A methionine on one helix of a Bacillus integrase, our target, lay against the aromatic rings of a nanobody, in a site that also offered several tyrosines and arginines. Every structure and outcome here was computed rather than measured, with the effect of each substitution inferred from a predicted interface.

The target was: MTRISTKDFRNLPIEKWNVTTFREYLKHVHEERYKIPYVTRSHAIEGRMLKAFIAEYKPEATKQFIDACFADYKPTREYPGLNFAFMYSYMKSRLLPRILEEIRRKGAHLSRNTEHISVSTEEIIDYL

The starting nanobody, numbered sequentially along its chain, was: QVQLQESGGGLVQPGGSLRLSCAASGFTVRSYWMSWVRQAPGEGREWVSTINADTGRKYYADSVEGRFTIARDNVKNTLYLLMDSLKSDDTAVYYCARIRINPLGFEFDYWGQGTQVTVSS

The two are predicted to dock like this:
Amino acid sequence: MTRISTKDFRNLPIEKWNVTTFREYLKHVHEERYKIPYVTRSHAIEGRMLKAFIAEYKPEATKQFIDACFADYKPTREYPGLNFAFMYSYMKSRLLPRILEEIRRKGAHLSRNTEHISVSTEEIIDYL
Amino acid sequence: QVQLQESGGGLVQPGGSLRLSCAASGFTVRSYWMSWVRQAPGEGREWVSTINADTGRKYYADSVEGRFTIARDNVKNTLYLLMDSLKSDDTAVYYCARIRINPLGFEFDYWGQGTQVTVSS
Repeated sequence: MTRISTKDFRNLPIEKWNVTTFREYLKHVHEERYKIPYVTRSHAIEGRMLKAFIAEYKPEATKQFIDACFADYKPTREYPGLNFAFMYSYMKSRLLPRILEEIRRKGAHLSRNTEHISVSTEEIIDYL
Repeated sequence: QVQLQESGGGLVQPGGSLRLSCAASGFTVRSYWMSWVRQAPGEGREWVSTINADTGRKYYADSVEGRFTIARDNVKNTLYLLMDSLKSDDTAVYYCARIRINPLGFEFDYWGQGTQVTVSS
């Protein structure tokens, strides 16, 4: 009986990612991309923001949003890195709408494929 | 000059209610994320609640969710904390703080002097 840790973003299915998983992911991607540690001055506030975001947009959209923010951000001398509070406050309105549209479109396509009885219903449920 | 002044603290019995006020000057409360933070004797500061500048979305610590309400009055330029069902664990100095968000995170760039809340039978 094996349970995958909620910290283990490499092995945990995306639909099971929670605040802990996303915090580990943010730390990892930030350090890989910018070569400096992820910094936040208020873990509690940021965690609540992330929890609410996951609840509203679900894990897949949340991950794609975070990835898009890292790709879009241009480091400066004063701010060589990034955190979720900044992503939410200054990058969401520009980046998130396209991500949500793309996920909705893929969901509709995947549902159409399931009607061919070529993909198990359980795999489609995991796509959210 | 930015200033935050808390008021409304006091002594209250368990189960009681209080309304804390934070009068702001030198800036518009609606333009900034604002927080309440508390500090019990001998402990570090504990975040209580935050309100989003643009949307008015409200966030609460687990310890107070369902009992406390953050609110703002844009006409009076004042932030409130409505505290209900108070417990002895809520005893603390309550601070109002303004948030500046940057790529380093939430930065509390201005604080009030605090108001004492004491919950005791």

That methionine, M49, touched binder residues W33, Y59 and F106. The binder's CDR3 loop reached across to target Y79 and N83, while its framework met target R48.

Our first mutant was N102T, and its predicted classification was affinity-enhancing. Both side chains at this CDR3 position rested against target Y79, so the contacts did not explain the gain, though branched threonine may have steadied the loop. N102T was carried forward.

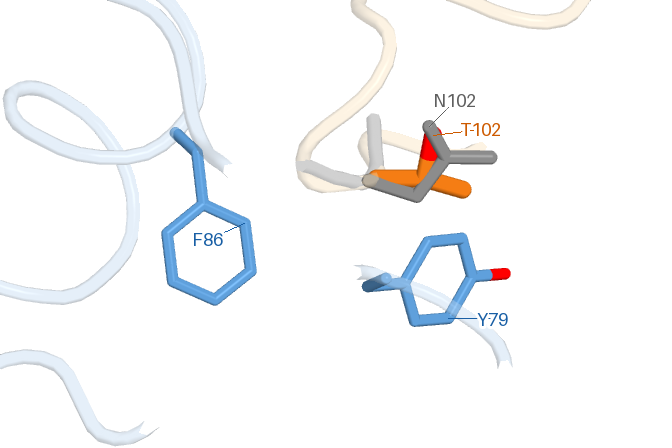
N102T is shown with the old side chain in gray, the new one in orange, and target Y79 and F86 in blue. Only one of the repeated predictions is pictured each time, with dashes for its possible hydrogen bonds; the text goes by what most predictions agree on, which may be fewer bonds.

I101Q/L104T was expected to lower affinity sharply. Binder I101 had leaned on target S89 and Y90, and L104 on target R41 and Y79, but the mutant could not be placed reliably. More polar side chains may have suited those surfaces poorly, though neither substitution was tested alone.

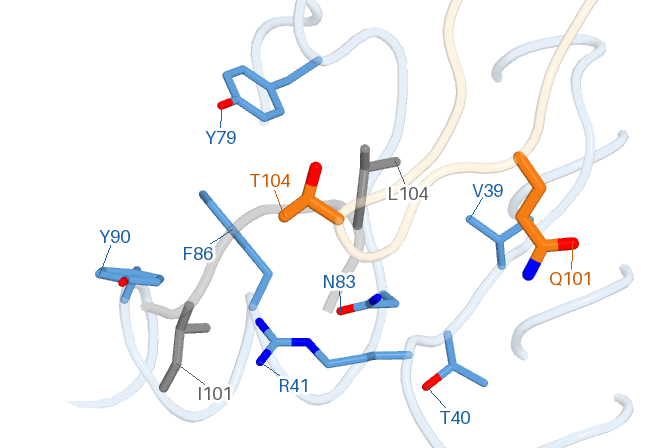
I101Q/L104T is shown with target residues including R41, Y79, N83 and Y90.

When N52L was introduced into the best design so far, predicted binding held steady. In CDR2, leucine settled against target Y88, which asparagine had only grazed, but binder W33 lost its own contact with that ring. These shifts and others in CDR3 apparently cancelled out, and N52 stayed.

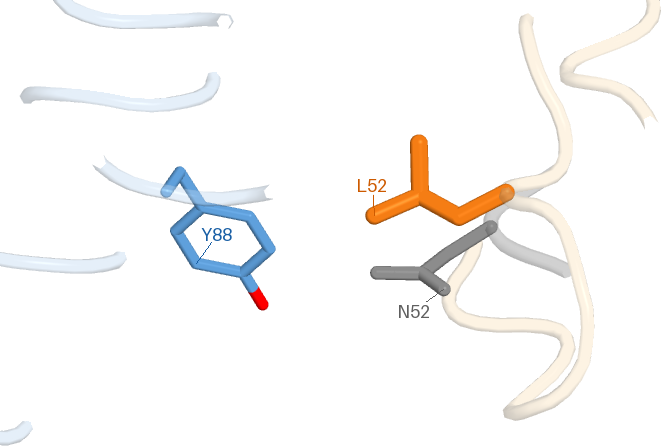
N52L is shown beside target Y88.

With P103V, what we saw was far looser predicted binding. Proline had nestled among target Y73, Y79, L82 and F86, with a backbone hydrogen bond to N83, whereas valine gave no dependable pose. The proline ring probably both filled this hollow and shaped the CDR3 turn.

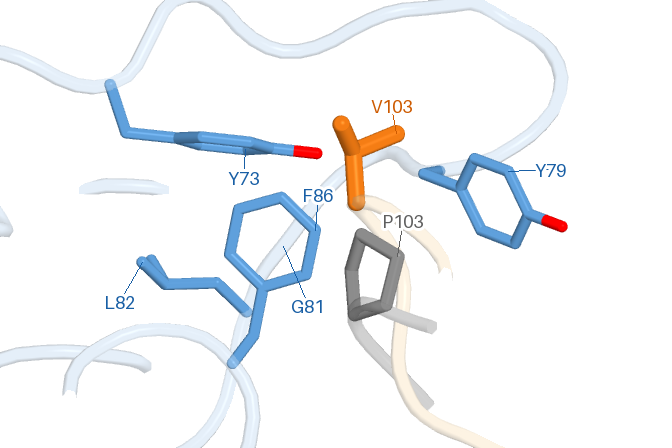
P103V is overlaid on the earlier pose, among target Y73, Y79, L82 and F86.

Next came F106Y, predicted to be strongly affinity-reducing. This CDR3 phenylalanine had lain against target S42, I45, M49 and A85, and one added hydroxyl left the complex uncertain. That largely nonpolar patch may have had no room or partner for it.

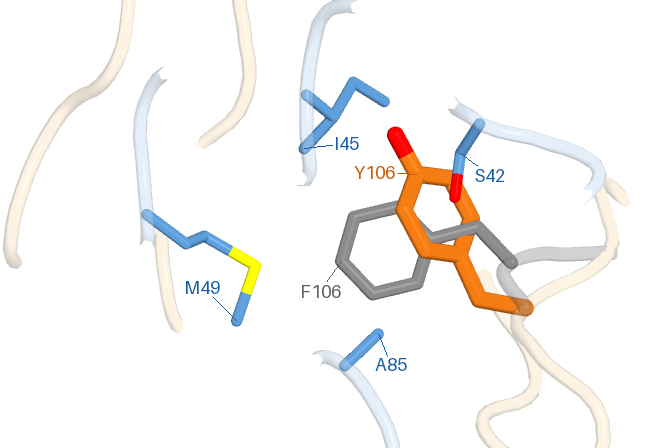
F106Y is overlaid on the earlier pose, with target S42, I45, M49 and A85.

W33L in the binder's CDR1 was expected to weaken affinity greatly. Tryptophan had spanned target M49 and Y88, and with leucine no convincing arrangement emerged. The smaller side chain presumably could not replace a broad aromatic face.

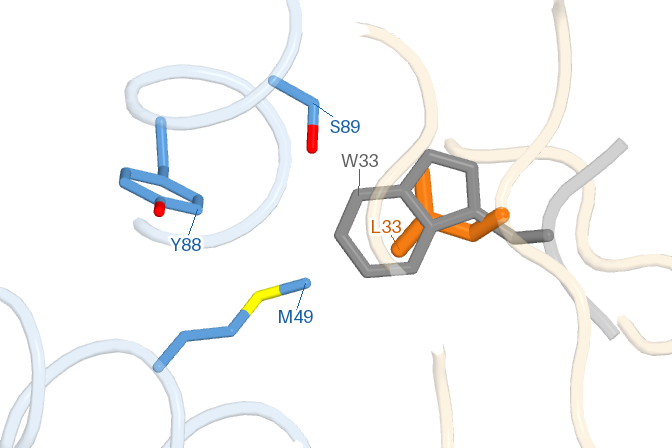
W33L is shown with target M49, Y88 and S89.

When T102A was introduced, modelled binding declined steeply. Threonine had rested on target Y79, and alanine left the binder's position unresolved. Since asparagine had also served here, the loop may have needed a small polar side chain reaching beyond a methyl group.

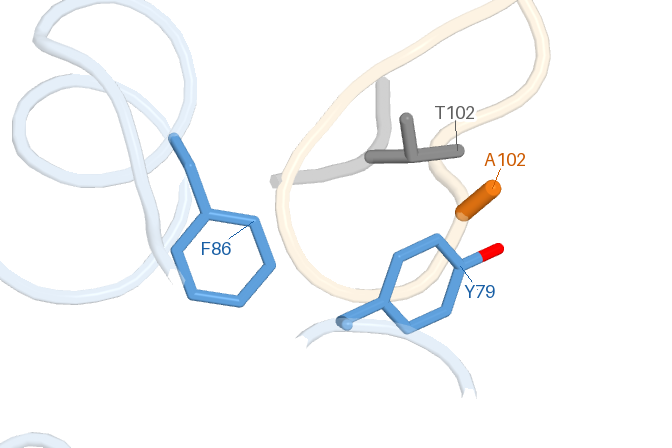
T102A is overlaid on the earlier pose, near target Y79 and F86.

With W33F, we saw looser predicted binding. Phenylalanine only brushed target M49, Y88 and S89, where tryptophan had pressed against the first two. Being aromatic was apparently not enough, and reach or a polar group may also have mattered.

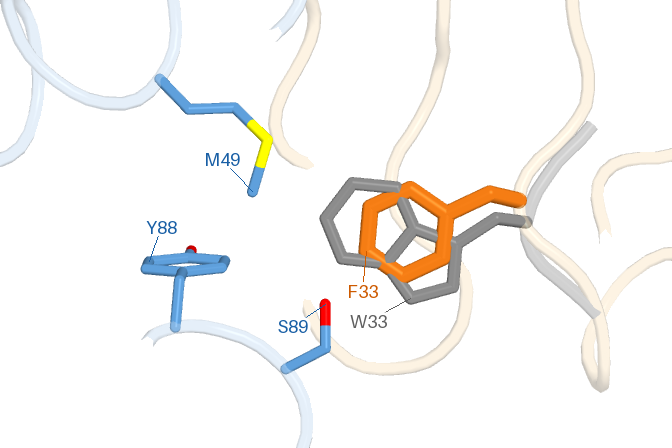
W33F is shown with target M49, Y88 and S89.

For the mutant I101W/P103L, the computed classification was strongly affinity-reducing. The original residues had met target Y90 and the hollow beside Y79, but their replacements yielded no trustworthy complex. Losing proline had already proved costly, so the bulky tryptophan could not be judged separately.

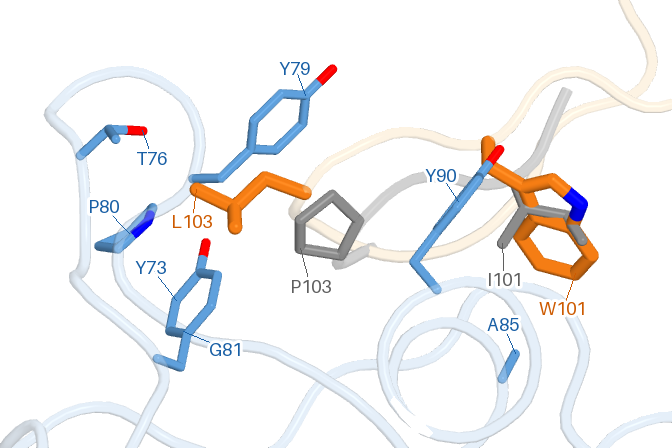
I101W/P103L is overlaid on the earlier pose, with target residues including Y73, Y79 and Y90.

I101F/T102M/F106V was expected to cut affinity severely. It altered CDR3 residues that had touched target Y90, Y79 and I45, respectively, and the pose became doubtful. Enlarging two side chains while shrinking another may have spoiled the fit, but no single cause was isolated.

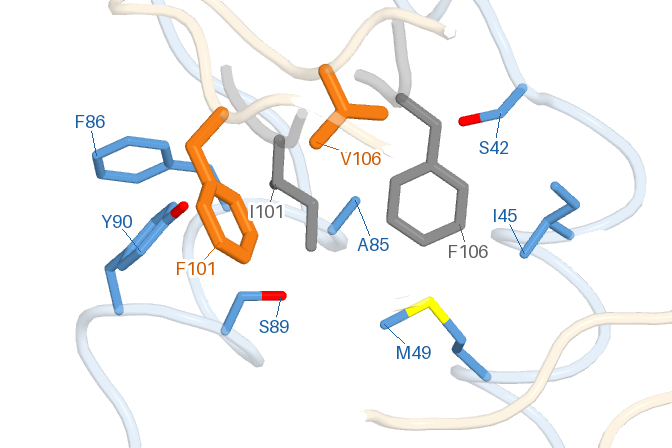
I101F and F106V are overlaid on the earlier pose, with target residues including I45, M49, F86 and Y90.

When W33L/N52Y went into the best design so far, predicted binding fell a long way. The packing of binder W33 on target M49 and Y88 gave way to an uncertain complex, as with W33L alone. A new ring in neighbouring CDR2 evidently did not compensate.

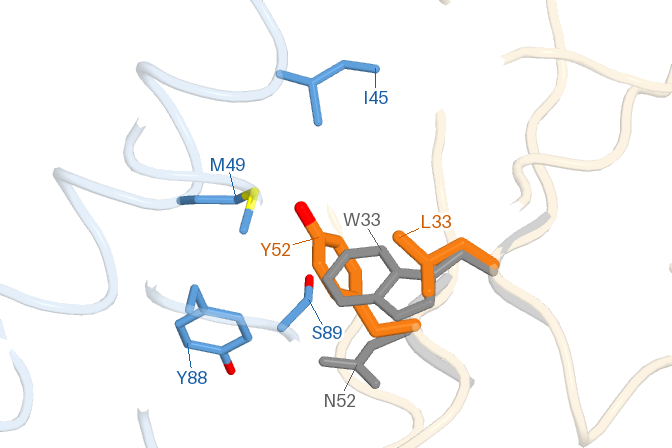
W33L/N52Y is shown with target I45, M49, Y88 and S89.

With R100S/F106H/E107D, what we saw was much looser computed binding. Binder R100 had only skimmed target Y79, but F106 had covered the patch around target I45, and E107 had formed a salt bridge with target R41. No reliable pose remained. A polar histidine on that patch was one plausible cause among the three.

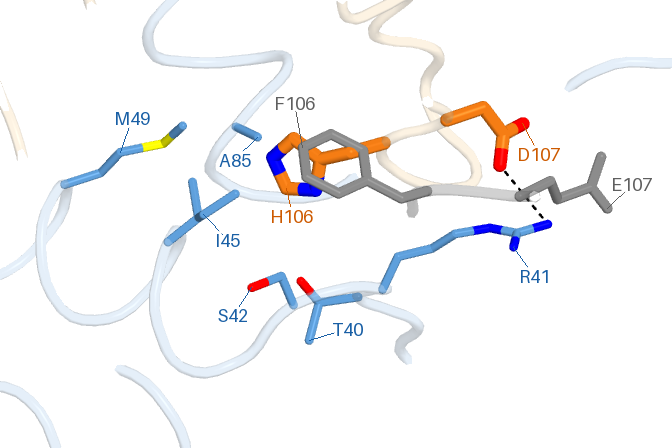
F106H and E107D are shown with target residues including R41, S42, I45 and M49.

The mutant N52E/L104G was predicted to be strongly affinity-enhancing. Glutamate, longer than asparagine, lay against target Y88 and hydrogen-bonded to it. Glycine gave up leucine's packing on target R41 and Y79, along with backbone bonds to R41 and N83. Meanwhile, binder T102 gained a backbone bond to N83, and I101 reached target F86.

The gain came even though binder E107 lost its salt bridge and F106 its backbone bond to target S42. Flexible glycine may have let CDR3 resettle, but the credit could not be divided. Both substitutions were carried forward.

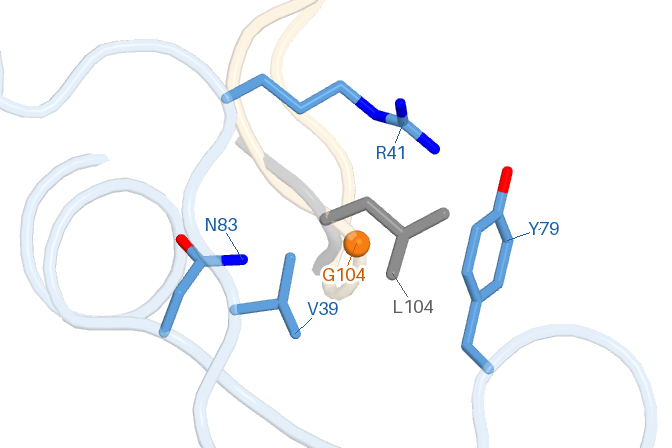
L104G is shown with target V39, R41, Y79 and N83.

Y59L/F106W/E107Y was expected to lower affinity substantially from this new best. In CDR2, leucine kept little of tyrosine's contact with target R48 and M49. Tryptophan retained target S42, I45 and A85 but lost M49, while binder position 107 hardly met target R41 before or after. Uncovering the methionine may have driven the decline.

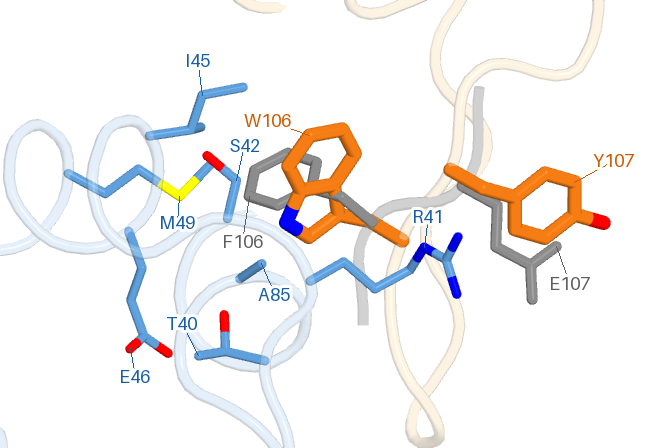
F106W and E107Y are shown with target residues including R41, I45, M49 and A85.

When W33Y/T102S/F106I was introduced, predicted binding improved. Tyrosine kept target M49 and traded Y88 for S89, making a hydrogen bond that phenylalanine's side chain could not offer. Serine preserved threonine's contacts with target Y79 and N83. Isoleucine held target S42, I45 and A85 while exchanging M49 for E46, and binder F108 came to rest on target I45. None of the three was tested alone, and all were kept.

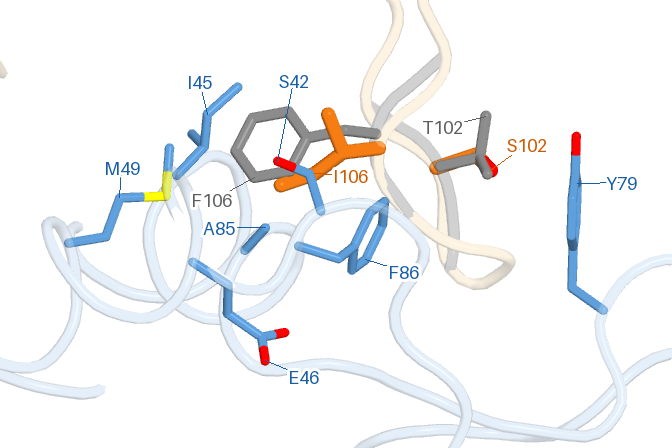
T102S and F106I are shown with target residues including I45, E46, Y79 and A85.

With T28P/E52D/F108Y, we saw looser modelled binding. Position 28 in CDR1 made no lasting contact either way. The shorter aspartate lost the hydrogen bond and most contact with target Y88, although binder Y59 gained a bond there, and the new tyrosine at 108 only grazed target I45. Either loss could have contributed, and the mutant was set aside.

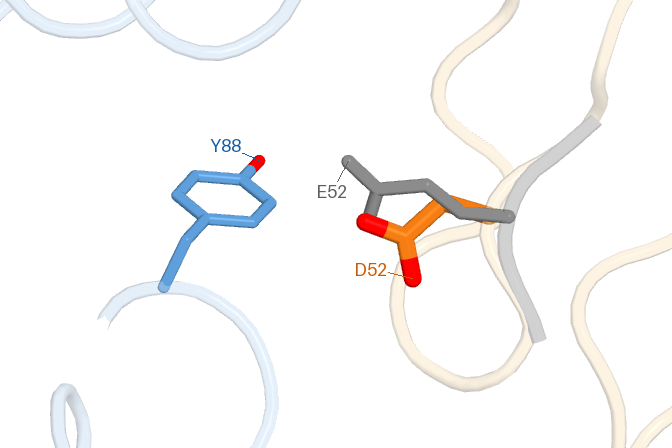
E52D is shown beside target Y88.

The best design overall therefore carried W33Y/N52E/N102S/L104G/F106I. It had a confidently modelled interface and was predicted to bind far better than the start.

Its sequence was: QVQLQESGGGLVQPGGSLRLSCAASGFTVRSYYMSWVRQAPGEGREWVSTIEADTGRKYYADSVEGRFTIARDNVKNTLYLLMDSLKSDDTAVYYCARIRISPGGIEFDYWGQGTQVTVSS

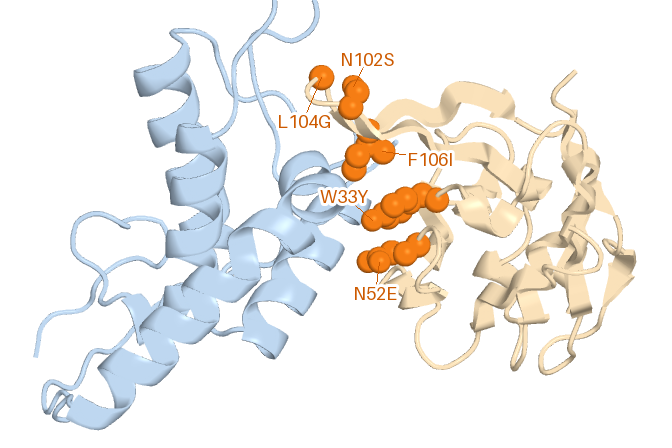
The final complex is shown with the target in pale blue, the binder in pale orange, and side chains that differ from the start as orange spheres.

So what did this target want? In CDR3, the predictions favored proline at 103 among target Y73, Y79 and F86, flanked by a small polar residue at 102, with both backbones bonded to target N83. They favored isoleucine at 101 against target Y90, and a nonpolar isoleucine or phenylalanine at 106 against target I45. Position 33 did best with tryptophan or tyrosine over target M49, and glutamate at 52, paired with glycine at 104, suited target Y88. Around these, binder W47, Y59, Y60 and D62 held target R48, R57 paired with target E56, and F108 touched target I45, though most of those positions were never varied. The predictions argued against replacing the proline, trimming 102 to alanine, putting leucine or phenylalanine at 33 or tyrosine at 106 and, less certainly, shortening the glutamate at 52.